# Antibody Binder Against a CHC2 Zinc Finger Protein: Effects of Changes Across the Interface

The target is a CHC2 zinc finger domain-containing protein from *Mucilaginibacter*.

Target sequence: MTILAGVITANFYMSVTSSNLVNLAAKYMILKESRRSLRGQCPFHEDAGESLMISPDKNIFKCFGCGKEGGPAEFKFAIEQLNKA

Starting antibody Fv, heavy and light variable domains: VH: QVQLTESGPGLVAPSQSLSITCTVSGFSLTDDLVHWVRQPPGKGLEWLVVILIFGRTNYNSALKSRLSISKDNSKSQVFLKMNSLQTDDTAMYYCARGPAMDYWGQGTTLTVSS VL: DIELTQSPATLSVTPGDSVSLSCRASQSVSTLLHWYQQKSHESPRLLIKYASELESGIPSRFSGSGSGTDFTLSINSVETEDFGMYFCQQSGNSSFTFGGGTKLEIK

The two are predicted to dock like this:
Amino acid sequence: MTILAGVITANFYMSVTSSNLVNLAAKYMILKESRRSLRGQCPFHEDAGESLMISPDKNIFKCFGCGKEGGPAEFKFAIEQLNKA
Amino acid sequence: QVQLTESGPGLVAPSQSLSITCTVSGFSLTDDLVHWVRQPPGKGLEWLVVILIFGRTNYNSALKSRLSISKDNSKSQVFLKMNSLQTDDTAMYYCARGPAMDYWGQGTTLTVSS
Amino acid sequence: DIELTQSPATLSVTPGDSVSLSCRASQSVSTLLHWYQQKSHESPRLLIKYASELESGIPSRFSGSGSGTDFTLSINSVETEDFGMYFCQQSGNSSFTFGGGTKLEIK
Repeated sequence: MTILAGVITANFYMSVTSSNLVNLAAKYMILKESRRSLRGQCPFHEDAGESLMISPDKNIFKCFGCGKEGGPAEFKFAIEQLNKA
Repeated sequence: QVQLTESGPGLVAPSQSLSITCTVSGFSLTDDLVHWVRQPPGKGLEWLVVILIFGRTNYNSALKSRLSISKDNSKSQVFLKMNSLQTDDTAMYYCARGPAMDYWGQGTTLTVSS
Repeated sequence: DIELTQSPATLSVTPGDSVSLSCRASQSVSTLLHWYQQKSHESPRLLIKYASELESGIPSRFSGSGSGTDFTLSINSVETEDFGMYFCQQSGNSSFTFGGGTKLEIK
């Protein structure tokens, strides 16, 4: 298997060695099923809508409001940045 | 290691309010979410409510007007309140951890009877 | 609200038989479907999470499959300790509803 550099490599690594992104995100946000993805109010910015989407199959998220994206590691990192006071 | 323990009044009269507490150990309420789930005698499981790490909540829509949930992270406690109790609220009440409910308490019985 | 329909309601088997339990969702829940065992006078116990992921400490004779609306819990060679209630539960729209359960009993 070829490991790609950058964000895609990080997402693949986390999907093999880390917990399910839906399981992680569900601890912080109310998720609603939308077709074959999940969506909810983004915890990383003041989201007036439901701008964060998760692909359970790909184990990745993207917020169409603030632009944050990635796998479980990127989600956890963004949570940790919120906890910095 | 991970434990959840429910405590409540046991017996309550109709029209009164339920207050039950889930005390957790072996993990922090800043690291996982907690559900309340009930089971009437001889019947199936009914999800009631969840409280998330940052305090957002979601309720069973049929019971939302009568339920409230809160927590105290420093005390490792989650609180369930249910108003206007009726006899069909008689059940075992459980708290459970995580989106896939990997740890459950032993439950506490509530009987609603005159 | 997403309804989960479990079938059959009761399944009578002899130890050593292999069985399949069905859970059907009224709308897609992707792979966000979990299975629990409950023995008499006990709390529920997580068996399978996310449709097919075996929980740590659960015997490998248990397995799960499916996605979307149709899900199956399989028990290969039922043991006497496996008798009890089985529930499915979805987490696909943040309401975390349970199915009505299947009772697995000795024939």

All structures and binding outcomes described here come from computation; none has been measured.

## CDR-H1 and CDR-H2 near K27 and Y28

The first candidate carries the change H:L33F. Provided H:L33F is present, the binder's hold on the target is predicted to loosen greatly, so the starting design remains the running best. The prefixes H: and L: mark the binder's heavy and light chains, numbered sequentially along each; residues without a prefix belong to the target. H:L33 sits in CDR-H1, where its nonpolar side chain rests against the K27 side of the target. With phenylalanine there, the model settles on no reliable arrangement of the complex, so no new contacts can be read. The larger aromatic ring is probably a poor fit for a space that leucine fills.

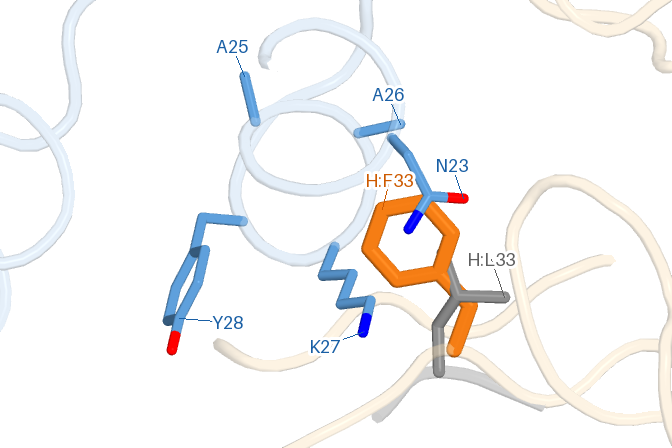
Close-up of H:L33F laid onto the earlier design's pose, with the old side chain in gray, the new one in orange and target residues, including A26, K27 and Y28, in blue. Throughout, dashed lines are the polar contacts of just the one model drawn; the text counts only contacts that most of the models share.

The next candidate changes the neighboring CDR-H1 residue, H:D32H. In the model, H:D32H likely disfavors complex formation, and strongly; the running best is unchanged. H:D32 lies against K27 and forms a salt bridge with it, pairing a negative side chain with a positive one. Once histidine takes its place, the predicted complex again lacks a dependable arrangement. Histidine cannot supply the negative charge that K27 meets in the running best, which plausibly accounts for much of the loss.

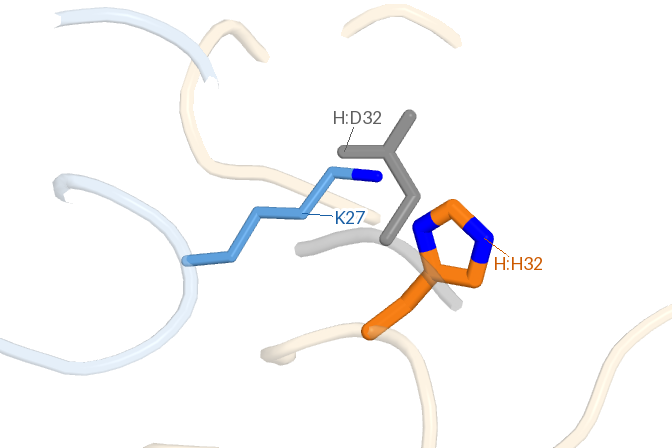
Close-up of H:D32H near target residue K27.

In CDR-H2, the following candidate carries H:F54L. For H:F54L vs. the running best, the predicted binding advantage goes to the variant, which becomes the new running best. H:F54 reaches Y28, I79 and L82. H:L54 keeps only the contact with Y28, while L:F96 in CDR-L3 comes to rest against I30. The smaller leucine may let the two chains share the nonpolar surface more favorably, but the contacts lost at position 54 do not themselves explain a gain.

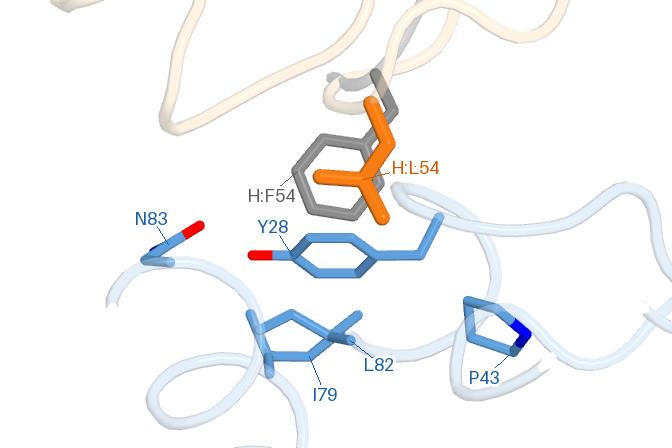
Close-up of H:F54L with target residues Y28, I79 and L82 among those drawn.

With H:L54 in place, the next candidate adds H:D31N in CDR-H1. The H:D31N variant's predicted affinity for the target decreases, and the change is not kept. Both the aspartate and the asparagine come only marginally close to K27. Elsewhere, L:S28 gains a hydrogen bond to E33 and L:E53 gains one to N20, yet the candidate still ranks lower. Asparagine is polar but uncharged, so the likeliest reason is a weaker electrostatic pull on the positive K27.

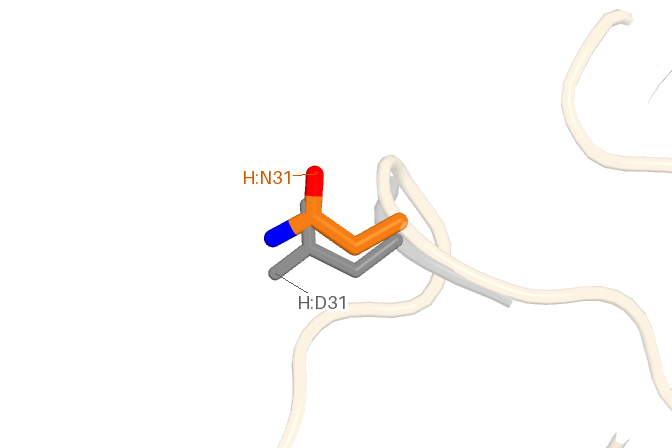
Close-up of H:D31N, where no target residue is close enough to be drawn.

## CDR-L2 and the heavy-chain center

Attention moves to the light chain with L:E53S in CDR-L2. In comparison to the running best, the binder carrying L:E53S shows no predicted change in affinity for the target, and the running best stays as it is. L:E53 makes a hydrogen bond to S19, whereas L:S53 has no steady contact with the target. The shorter serine gives up that bond without a visible penalty, which suggests that the bond contributes little to the predicted binding.

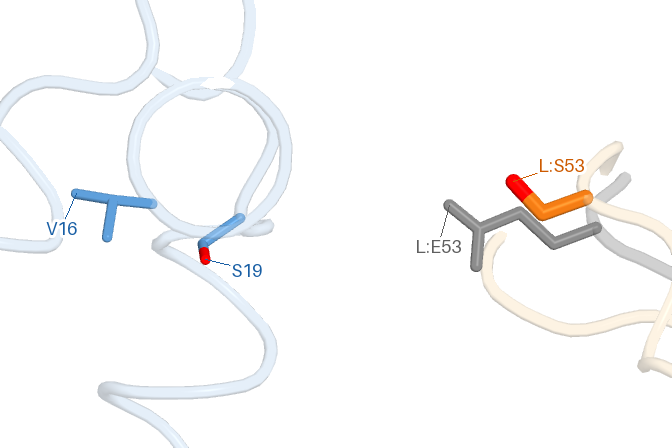
Close-up of L:E53S with target residues V16 and S19.

Back in CDR-H2, the next candidate carries H:I53E. Provided H:I53E is present, the hold on the target is predicted to loosen greatly, and the running best stands. H:I53 does two things: its side chain lies against K27 and Y28, and its backbone shares a hydrogen bond with the backbone of K27. H:E53 keeps only the contact with Y28. In CDR-L2, L:E53 gains a hydrogen bond to N23 as L:Y50 loses its own. Although glutamate is opposite in charge to K27, no salt bridge appears. A charged side chain probably suits this contact less well than a nonpolar one.

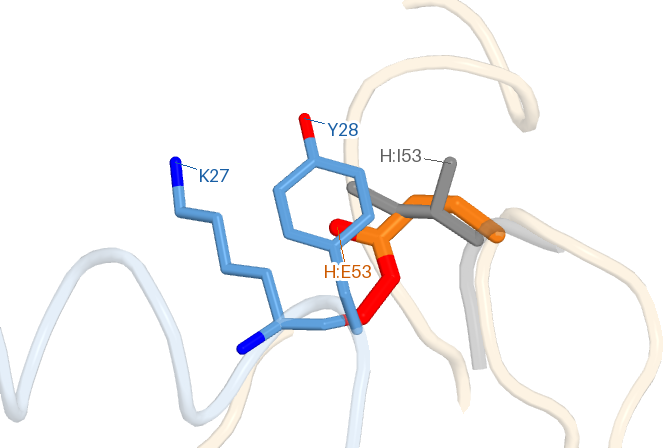
Close-up of H:I53E with target residues K27 and Y28.

Position 33 of CDR-H1 returns with H:L33W. In the model, H:L33W likely disfavors complex formation by a wide margin, and leucine is retained. H:L33 touches K27 in the running best; with tryptophan, the model offers no arrangement firm enough to interpret. Tryptophan is much bulkier than leucine, so crowding is the simplest inference.

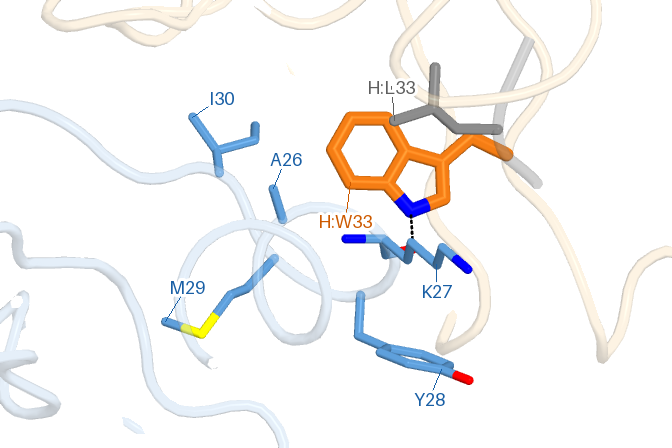
Close-up of H:L33W with target residues including K27, Y28 and I30.

The next candidate alters CDR-H3 with H:P99Q. For H:P99Q vs. the running best, the predicted binding advantage goes to the running best. H:P99 sits against A26 and K27, while H:Q99 only grazes N23 and A26. The binder also shifts on the target: H:D32 loses both its packing and its salt bridge with K27, and H:L33 leaves K27 too. In partial exchange, H:L52 reaches K27, L:S94 reaches I30, and the side chain of L:N93 makes a hydrogen bond to the backbone of E33. Glutamine's polar side chain is likely a weaker partner for the nonpolar A26, though the shift makes the local effect hard to separate.

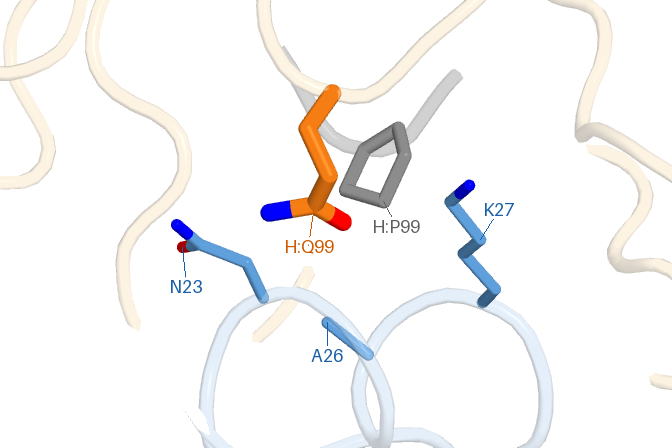
Close-up of H:P99Q with target residues N23, A26 and K27.

Another change at the same CDR-H1 position follows, H:L33Y. The H:L33Y variant's predicted affinity for the target decreases, so the running best again keeps leucine. Tyrosine still touches K27, but the surroundings change. H:L52 loses Y28, H:I53 loses its backbone hydrogen bond with K27, and H:P99 loses K27. New contacts appear farther out: H:R56 to the backbone of H45, L:S28 to E33, and L:S30 against Y13. The larger ring seems to keep its own contact at the expense of its neighbors'.

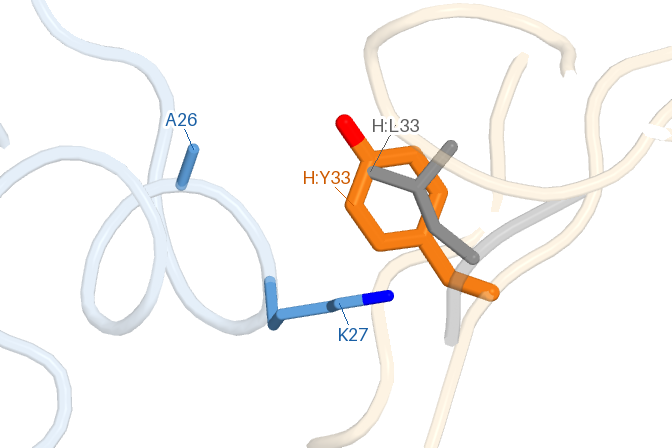
Close-up of H:L33Y with target residues A26 and K27.

## Around I30 and K27

In CDR-H2, the next candidate carries H:N58S. In comparison to the running best, the binder carrying H:N58S shows a predicted gain in affinity for the target, and becomes the new running best, now with both H:L54 and H:S58. Asparagine and serine both lie against I30, and the only other recorded gain is L:L32 settling against V22. Serine is smaller and may sit more comfortably beside nonpolar I30, but the contacts give only a thin explanation.

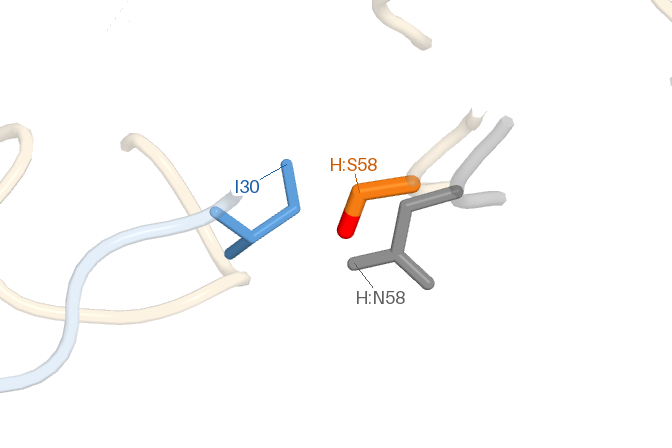
Close-up of H:N58S with target residue I30.

On this updated design, the next candidate tries L:S94R in CDR-L3. Provided L:S94R is present, the binder's hold on the target is predicted to stay about the same, and the running best is kept. L:S94 makes only slight contact with I30 and K32. L:R94 lies against both, forms a salt bridge with E50, and shares a backbone hydrogen bond with L31. It also brings its positive charge close to that of K32, and L:F96 loses I30. Attraction to E50 and repulsion from K32 may largely cancel.

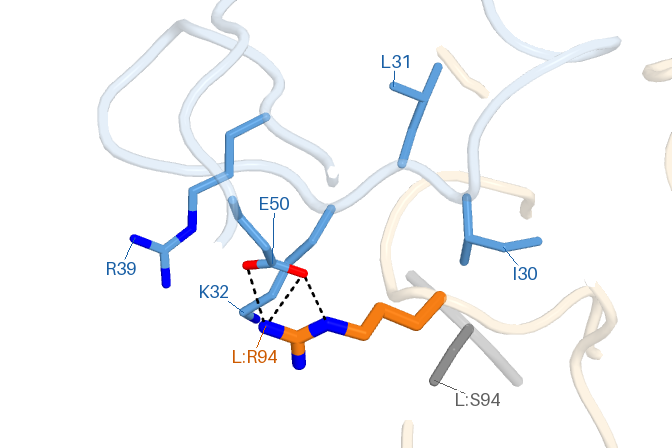
Close-up of L:S94R with target residues including I30, K32 and E50.

H:L33F is then tried again, now alongside H:L54 and H:S58. In the model, H:L33F likely disfavors complex formation, once more strongly, and the running best does not change. This time the arrangement can be read. H:F33 keeps its predecessor's contact with K27, but H:D32 loses its packing there, H:L52 loses Y28, and H:P99 loses N23. As with the other aromatic residues at this position, extra size appears to disturb the neighboring contacts.

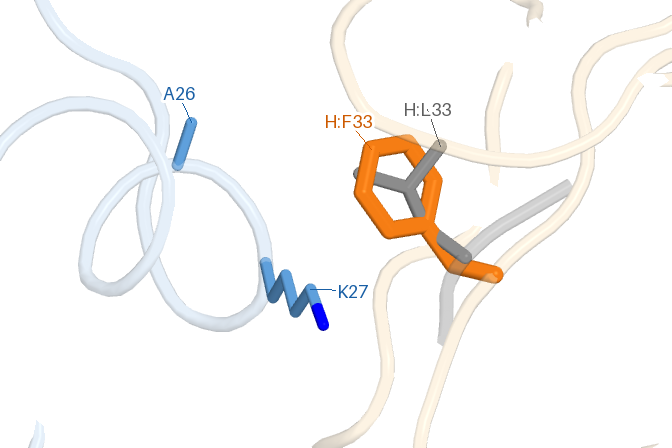
Close-up of H:L33F, with the old binder laid onto the new pose, near target residues A26 and K27.

## CDR-L1 near V22 and E33

The next candidate carries L:S30F. For L:S30F vs. the running best, predicted binding is a tie, and serine stays. L:S30 rests against E33; L:F30 does the same and extends to R36 and P56. The added aromatic surface brings more contact but no predicted benefit, and the contacts do not show why.

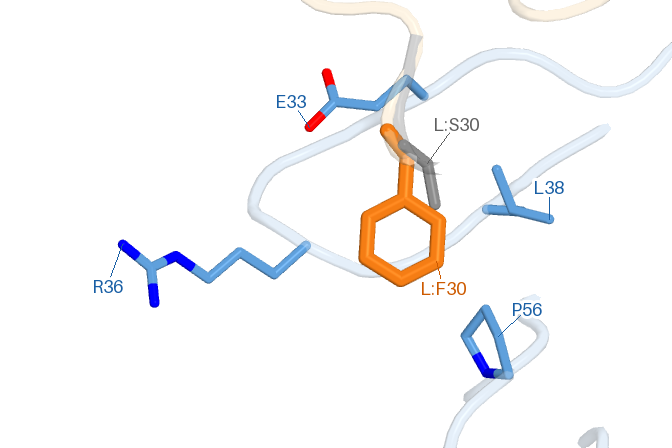
Close-up of L:S30F with target residues E33, R36, L38 and P56.

Two positions along the same loop, L:L32D is tested. The L:L32D variant's predicted affinity for the target decreases, leaving the running best in place. L:L32 fits against V22 and L38. L:D32 keeps V22, loses L38 and gains a hydrogen bond to N20. The binder shifts as well: H:P99 leaves A26, L:S28 leaves E33 and L:Y50 leaves V22. L:S94 gains I30 and two hydrogen bonds with L31, one through its backbone and one through its side chain. A negative charge is likely ill suited to the nonpolar pair V22 and L38.

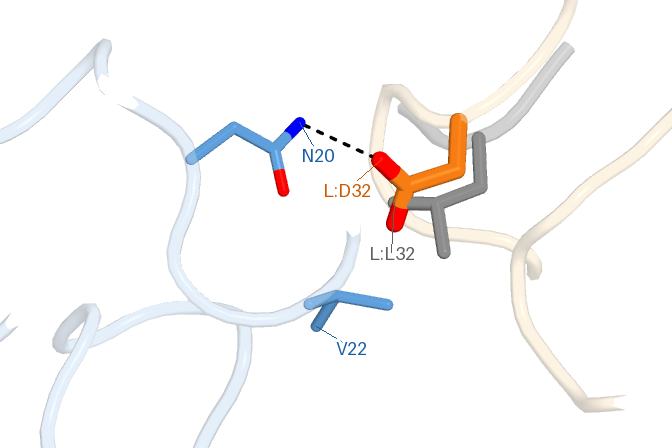
Close-up of L:L32D, with the old binder laid onto the new pose, near target residues N20 and V22.

The next candidate carries L:S28H. In comparison to the running best, the binder carrying L:S28H shows no predicted change in affinity for the target, so it is not adopted. L:S28 lies against E33, and L:H28 adds a hydrogen bond to that residue. L:Y50 and L:E53 also gain contacts with S19. Polar histidine is compatible with E33, but the extra bond seems to add little.

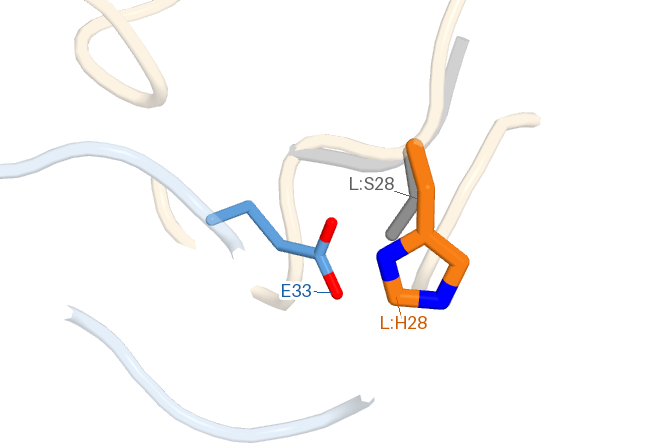
Close-up of L:S28H with target residue E33.

## The final design

The overall best is the design carrying H:F54L and H:N58S, with a large predicted improvement over the start. Its modelled interface keeps H:D32, H:L33, H:I53 and H:P99 around K27, with H:S58 and L:F96 against I30.

Final sequence: VH: QVQLTESGPGLVAPSQSLSITCTVSGFSLTDDLVHWVRQPPGKGLEWLVVILILGRTSYNSALKSRLSISKDNSKSQVFLKMNSLQTDDTAMYYCARGPAMDYWGQGTTLTVSS VL: DIELTQSPATLSVTPGDSVSLSCRASQSVSTLLHWYQQKSHESPRLLIKYASELESGIPSRFSGSGSGTDFTLSINSVETEDFGMYFCQQSGNSSFTFGGGTKLEIK

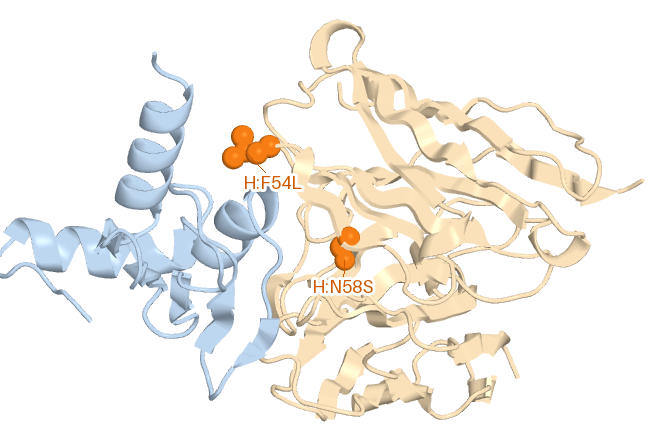
The whole final complex, with the target in pale blue, the binder in pale orange and the side chains that differ from the start as orange spheres.

## What this target wants from a binder

The predictions favor a heavy chain centered on K27. Position H:32 favors a negative side chain that can pair with this lysine, and H:31 favors aspartate over asparagine even though its contact is marginal. Position H:33 favors leucine: phenylalanine, tyrosine and tryptophan all rank lower, so large aromatics are best avoided there. H:53 favors nonpolar isoleucine over charged glutamate, and H:99 favors proline over polar glutamine.

Beside Y28 and I30, the predictions favor leucine at H:54 and serine at H:58, each smaller than the residue it replaces, though the contacts explain neither gain fully. On the light chain, L:32 favors leucine against V22 and L38, and aspartate is a poor choice.

Positions L:28, L:30, L:53 and L:94 appear tolerant of the changes tried. Added contacts or hydrogen bonds there bring no predicted gain, so contact alone is a weak guide. H:L52, H:R56, L:Y50, L:G92 and L:F96 also touch the target in the final model, but none is varied here, so their preferences remain open.